Engineer: The target is a bacterial C_GCAxxG_C_C family protein: MDAKKAVKRHLMRGSCCSEALIRFGLELLQEDEDERLTSAASALCNGMFSGGVCGGLTGGCLLLGMVDRSAAPELCQEFCEWFEVTFASQYASIHCRDILGEDPWNKIERCQPMIMEIADKCQELLVEHGLIEEVEG

The starting nanobody, numbered sequentially along its chain: QVQLVESGGGLVQPGGSLRLSCVDSRSNYFVLQSNWYRQAPGKERELVAALNDGGRTGYADSVKGRFTISRDNAKNTVYLQMRDLKPEDTAVYYCNLDYASREDVDPWGQGTQVTVSS

Structure prediction before any mutation:
């Protein structure tokens, strides 16, 4: 599916970063809404509401783990390596406070595009590992 | 439970001014960032102005120098002062607040219509 558009829709409807990724994950798996799961995921947003580890990074790991527990260690290692190369090198940190910095517009210029790329990457990893099928266009 | 009420919209001539208000009825929540979005017919909502808890502001390029976001903590109110309004500013304007904790409520208010026409 178009992962970037799907997760952007969840963000624009009010889901925060890790929560939006889990809602995307449920949609990707064609599963019903799961309020306990999305509520739990929301606790990771805004770096656990303390500027800690990016909610996109932790939310991506939750997404991969919710699909297949036994594959999660390998998937999360690949995902975290990709995240480090793609974003952490650019912002010199994996922490929400450092990625956002002092400019409130970074929510749109950095975080929203990053969450969209994370959704796309997680879908790519899941397809490559045979855990989901890519819908033919 | 979070309830956001936007007000201050209306019909105004090009070049005119309006001041929008957004009242947060739940005064005991800490706000990390206050945002104003707008949505014109047939378009996606777009972020127009933002103010973080450190007092830093950001604006869409289309409104820089014309719009000013501010907050009055004593009144739990966020403002959007709009000056030199143009027809392309016509939209429904929404307040959106990023809280330190999230309640199980819709983060959007009803919005307030701003219409700029001659």
């Amino acid at each position: 599916m178009d992962a970037k558009k799907a997760v952007k829709r969840h963000l624009m409807r009010g889901s925060c970063c890790s929560e939006a990724l889990i809602r995307f994950g449920l949609e990707l798996l064609q599963e019903d809404e799961d309020e306990r799961l999305t509520s739990a995921a929301s606790a990771l947003c805004n770096g656990m509401f303390s500027g800690g580890v990016c909610g996109g990074l932790t939310g991506g790991c939750l997404l991969l783990g919710m699909v297949d527990r036994s594959a999660a260690p390998e998937l999360c290692q690949e995902f975290c390596e990709w995240f480090e190369v793609t974003f952490a090198s650019q912002y010199a940190s994996i922490h929400c406070r450092d990625i956002l910095g002092e400019d409130p517009w970074n929510k749109i210029e950095r975080c929203q595009p990053m969450i969209m790329e994370i959704a796309d990457k997680c879908q790519e990893l899941l397809v490559e590992h045979g855990l989901i099928e890519e819908v033919e266009g | 439970q979070v309830q956001l009420v936007e007000s201050g919209g209306g019909l105004v001539q090009p070049g005119g001014s309006l001041r929008l208000s957004c009242v947060d009825s739940r005064s005991n929540y800490f706000v990390l960032q206050s945002n104003w979005y707008r949505q014109a017919p047939g378009k996606e909502r777009e972020l127009v102005a933002a103010l973080n808890d450190g007092g830093r502001t950001g604006y869409a390029d289309s409104v820089k120098g014309r719009f000013t976001i501010s907050r009055d903590n004593a009144k739990n109110t966020v403002y959007l002062q709009m000056r030199d309004l143009k027809p392309e500013d016509t939209a429904v304007y929404y307040c959106n607040l990023d809280y330190a904790s999230r309640e199980d409520v819709d983060p959007w208010g009803q919005g307030t219509q701003v219409t700029v026409s001659s």

Analyst: Every structure and binding effect here is computed, not measured.

Engineer: What does Y59P/D98G do?

Analyst: It is predicted to weaken binding. In the parent sequence, CDR2's Tyr59 grazes the target's Trp105, and CDR3's Asp98 forms a salt bridge with the target's Lys107. The mutant has no reliable pose. Glycine cannot keep that bridge and proline may distort the backbone, so either could be responsible.

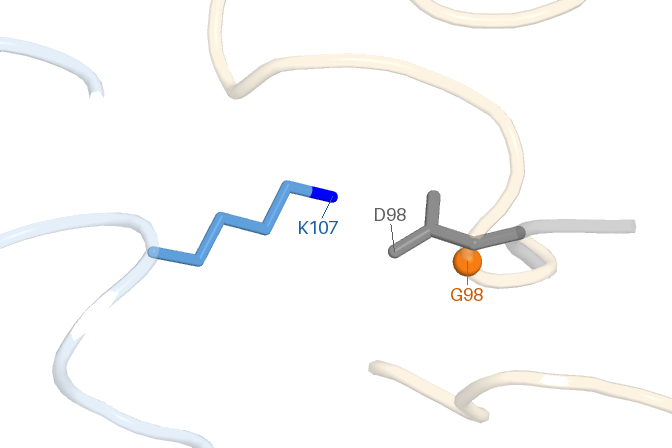
D98G near the target's Lys107, with the mutant laid onto the parent's pose, the old side chain gray, the new orange and target residues blue. The close-ups each come from a single predicted structure, whose polar contacts are dashed; a bond that most other predictions lack is treated as absent in the text.

Engineer: And R102V, in CDR3?

Analyst: The ranking hardly moves, so the parent sequence stays. Arg102's salt bridge to the target's Glu19 goes, and valine finds no lasting contact. Elsewhere, the binder's Asn96 gains a hydrogen bond to the target's Lys107, while its Arg56 leaves the target's Glu102. The bridge seems dispensable.

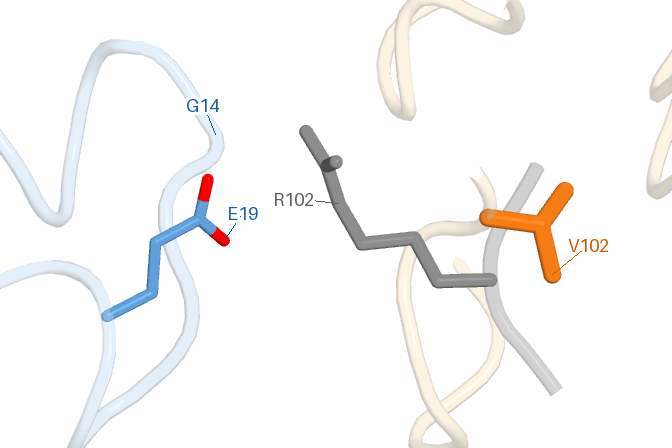
R102V with the target's Gly14 and Glu19.

Engineer: How about A50W, in CDR2?

Analyst: That mutant ranks worse. Ala50 rests against the target's Pro104, and with tryptophan no dependable pose emerges. A space that suits a methyl group probably cannot hold an indole ring.

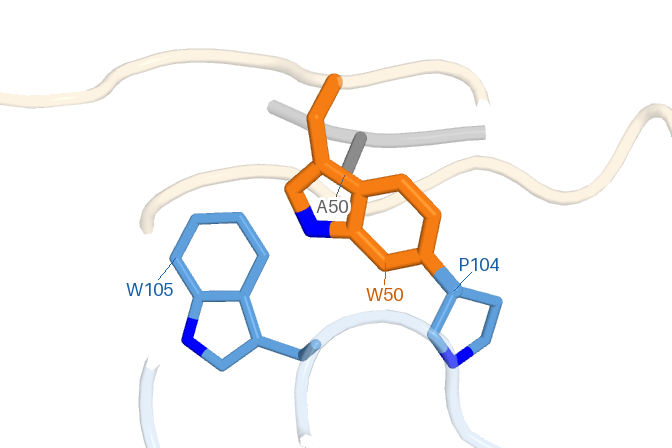
A50W with the target's Pro104 and Trp105.

Engineer: What happens with G58N/P107D?

Analyst: Predicted binding weakens. CDR2's Gly58 lightly touches the target's Pro104 and Trp105, while CDR3's Pro107 lies against the target's Gly14. The mutant's placement is uncertain. Asparagine may crowd the first site, or aspartate may be a poor substitute for a rigid, nonpolar ring at the second.

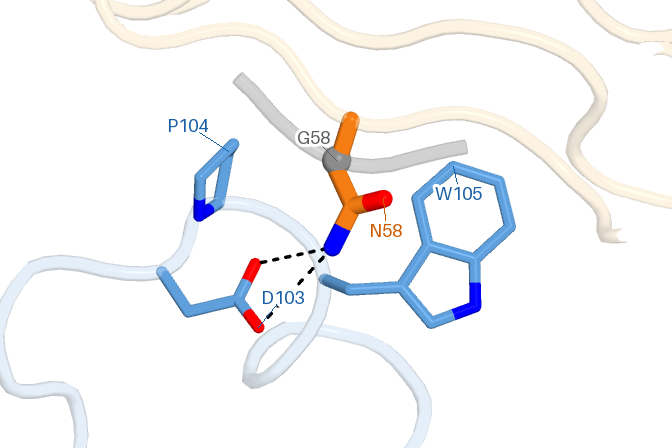
G58N with the target's Asp103, Pro104 and Trp105.

Engineer: What about R56G/G58S, both in CDR2?

Analyst: It ranks about level and is not kept. Ser58 hydrogen-bonds to the target's Asp103 and packs against Pro104 and Trp105, which glycine only brushed. Position 56 goes from packing on the target's Glu102 to skimming it and Pro104. Gain and loss may cancel, but a small polar side chain can fit at 58.

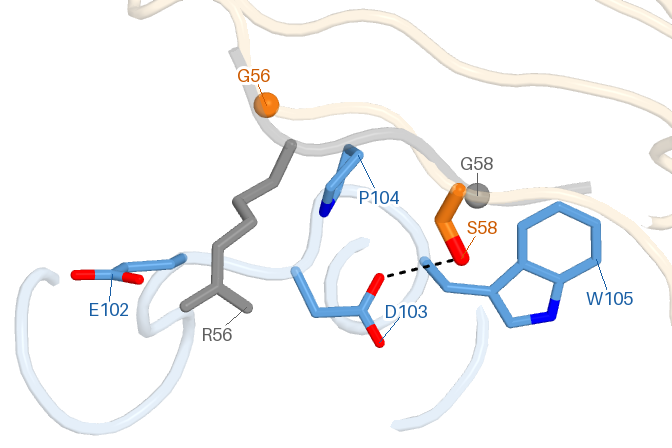
G58S and R56G with the target's Glu102, Asp103, Pro104 and Trp105.

Engineer: How does A100G fare, in CDR3?

Analyst: It is predicted to strengthen binding and becomes the parent sequence. Ala100 grazes the target's Phe49; glycine lightly touches Cys16 and Asn46 as well. The binder's Glu44 loses its salt bridge to the target's Lys8. These contacts do not explain the gain, though glycine may let the loop settle more comfortably.

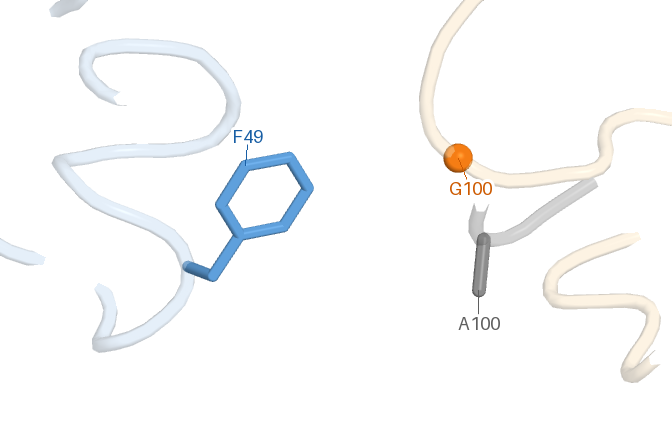
A100G near the target's Phe49, with the old binder laid onto the new pose.

Engineer: And G54R, in CDR2?

Analyst: Predicted binding is essentially unchanged, so Gly54 stays. Glycine has no steady partner, whereas arginine hydrogen-bonds to the backbone of the target's Gly101. Pinning down a long, flexible side chain may cost as much as that bond returns.

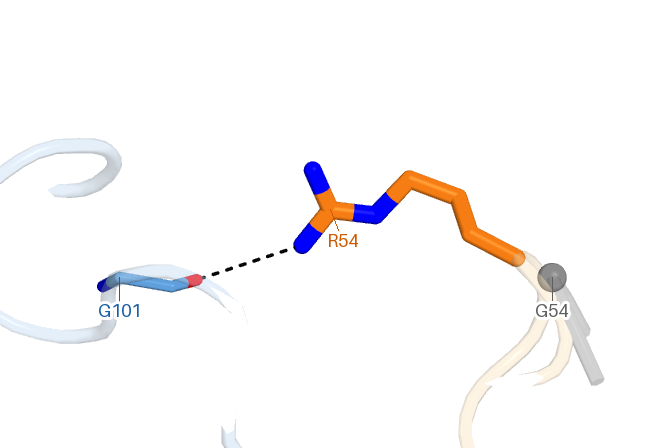
G54R with the target's Gly101.

Engineer: What comes of G58I/V105I?

Analyst: This pair ranks far worse. The binder's Gly58 sits just against the target's Pro104 and Trp105, and CDR3's Val105 just against the target's Arg13. The mutant cannot be placed with confidence. Both replacements add bulk, and I suspect the larger jump at 58, though neither is isolated.

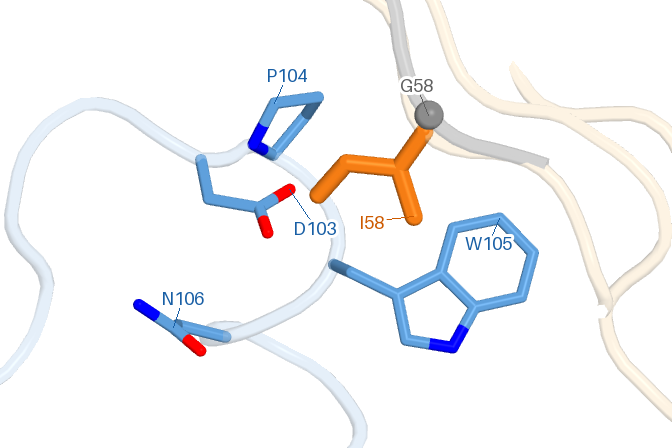
G58I near the target's Asp103, Pro104, Trp105 and Asn106, with the mutant laid onto the parent's pose.

Engineer: What about Y59L/S101G?

Analyst: It is predicted to strengthen binding greatly, and both replacements enter the parent sequence. Leu59 grazes the target's Trp105 as tyrosine did. In CDR3, Gly101 keeps serine's light contact with the target's Gly14, Cys16 and Glu19, trading Ser42 and Phe49 for Ser15. The striking change is nearby: the binder's Glu103 now hydrogen-bonds to the target's His10 and Ser15 and packs against Arg13. Glycine may let the loop bring that glutamate into position, but leucine could contribute too.

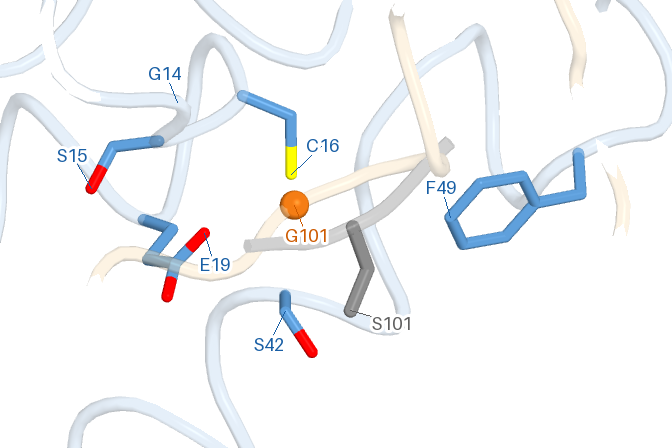
S101G with the target's Gly14, Ser15, Cys16, Glu19, Ser42 and Phe49.

Engineer: How does N52H/G58I compare?

Analyst: Much weaker binding is predicted. In CDR2, Asn52 packs on the target's Pro104, and Gly58 skims Asp103, Pro104 and Trp105. No trustworthy pose remains. Ile58 has now appeared in two sharply poorer mutants, suggesting too little room for a branched side chain, although histidine may also crowd Pro104.

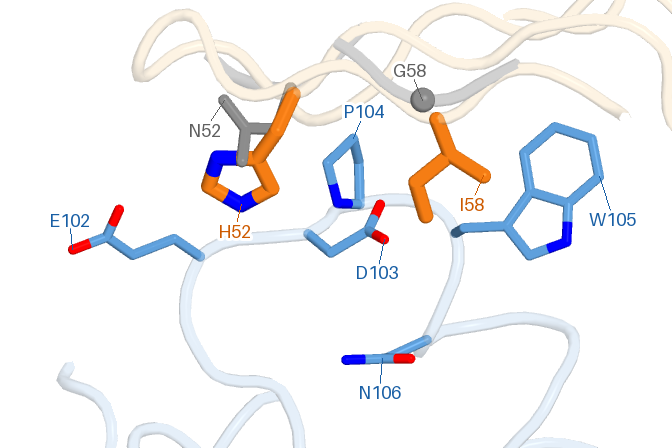
G58I and N52H near the target's Glu102 through Asn106, with the mutant laid onto the parent's pose.

Engineer: And N52G/L59D?

Analyst: The two designs rank much the same, and the parent sequence stands. Gly52 only brushes the target's Pro104, where asparagine packed, and Asp59 touches the target's Trp105 as faintly as leucine. Unless the effects offset each other, neither side chain supplies much.

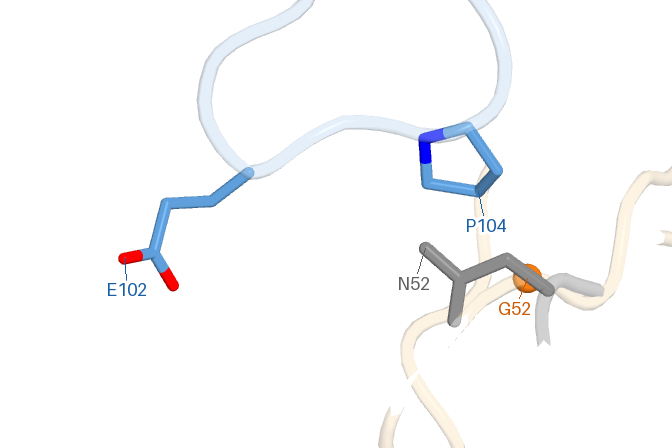
N52G with the target's Glu102 and Pro104.

Engineer: What does Q33L/E103D do?

Analyst: It ranks far worse. CDR1's Gln33 packs on the target's Pro104 and hydrogen-bonds to its backbone. The binder's Glu103 hydrogen-bonds to the target's His10 and Ser15, lies against Arg13 and forms a salt bridge with Arg23. The mutant lacks a convincing pose. Leucine's side chain cannot hydrogen-bond, and aspartate keeps the charge but may fall short of those partners. Either loss could matter.

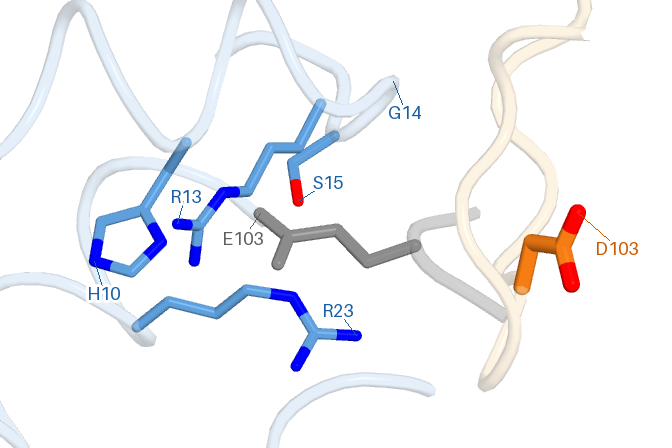
E103D with the target's His10, Arg13, Gly14, Ser15 and Arg23.

Engineer: What about Q33H alone?

Analyst: This replacement is predicted to weaken binding. Histidine still packs on the target's Pro104 and also reaches Lys107, but the hydrogen bond to Pro104's backbone is gone. Extra packing apparently cannot make up for glutamine's well-placed amide.

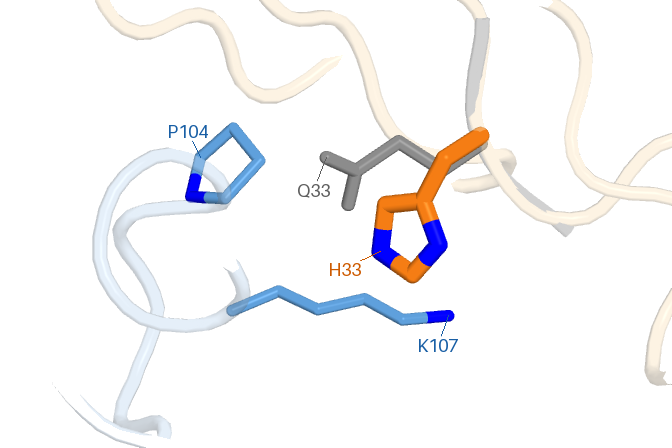
Q33H with the target's Pro104 and Lys107.

Engineer: How does R56M/R102G turn out?

Analyst: It ranks better and takes over as the parent sequence. The binder's Arg56 gives up packing and a salt bridge with the target's Glu102; methionine merely grazes that residue and Pro104. In this parent, Arg102 hydrogen-bonds through its backbone to the target's Gly14 and Glu19, and glycine keeps the Glu19 bond. The lost contacts do not account for an improvement. Added CDR3 flexibility might, but the replacements cannot be separated.

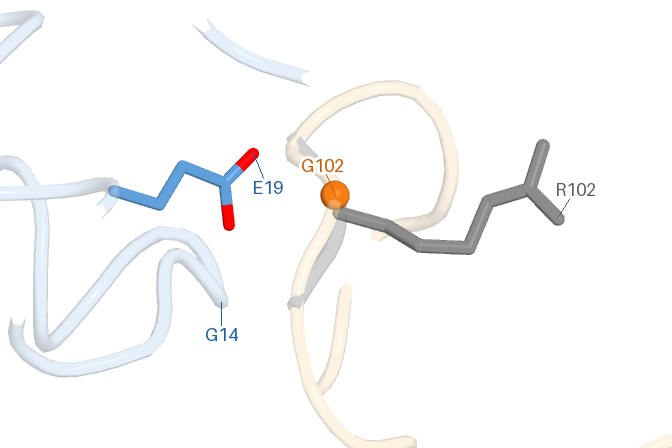
R102G with the target's Gly14 and Glu19.

Engineer: And G54R/M56Y?

Analyst: Predicted binding falls sharply, so neither is kept. The binder's Gly54 has no stable target contact, and Met56 only skims the target's Glu102 and Pro104. The mutant has no credible pose. Arg54 was neutral in an earlier parent, which casts suspicion on tyrosine's bulky ring or on the combination.

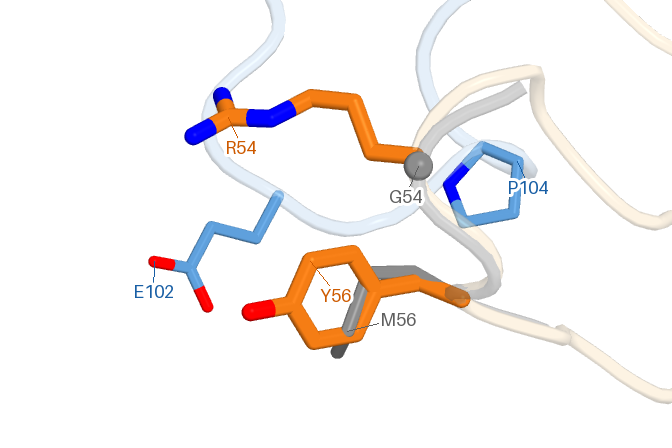
M56Y and G54R near the target's Glu102 and Pro104, with the mutant laid onto the parent's pose.

Engineer: Which design is best overall?

Analyst: The one carrying R56M/Y59L/A100G/S101G/R102G, which ranks far better than the start and has a confidently predicted interface: QVQLVESGGGLVQPGGSLRLSCVDSRSNYFVLQSNWYRQAPGKERELVAALNDGGMTGLADSVKGRFTISRDNAKNTVYLQMRDLKPEDTAVYYCNLDYGGGEDVDPWGQGTQVTVSS

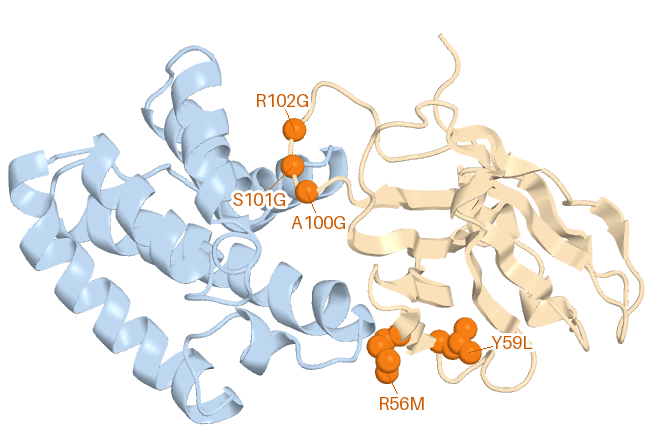
The final complex, with the target pale blue, the binder pale orange and side chains that differ from the start as orange spheres.

Engineer: What does this target want from a binder?

Analyst: The predictions favor covering two patches. At the target's Pro104 to Ile108, they favor the binder's Gln33 for its backbone hydrogen bond, a small Ala50 against Pro104, nonpolar Leu47 and Ala60 against Trp105, and an acidic Asp98 opposite Lys107. At the other patch, they favor a full-length Glu103 reaching the target's His10, Arg13, Ser15 and Arg23, preceded by glycines at 100 to 102 that probably help the loop fit. The binder's Pro107 packs on the target's Arg13 and Gly14, Trp108 packs and hydrogen-bonds at Met12, and Leu32 meets Phe49, though none of these is varied alone.

The predictions disfavor tryptophan at binder position 50 and histidine at 33. Less certainly, because the evidence comes from pairs, they disfavor anything larger than serine at 58, tyrosine at 56 and a shortened acid at 103. The arginine salt bridges from 56 and 102 appear expendable, so fit seems to count for more here than simply adding contacts.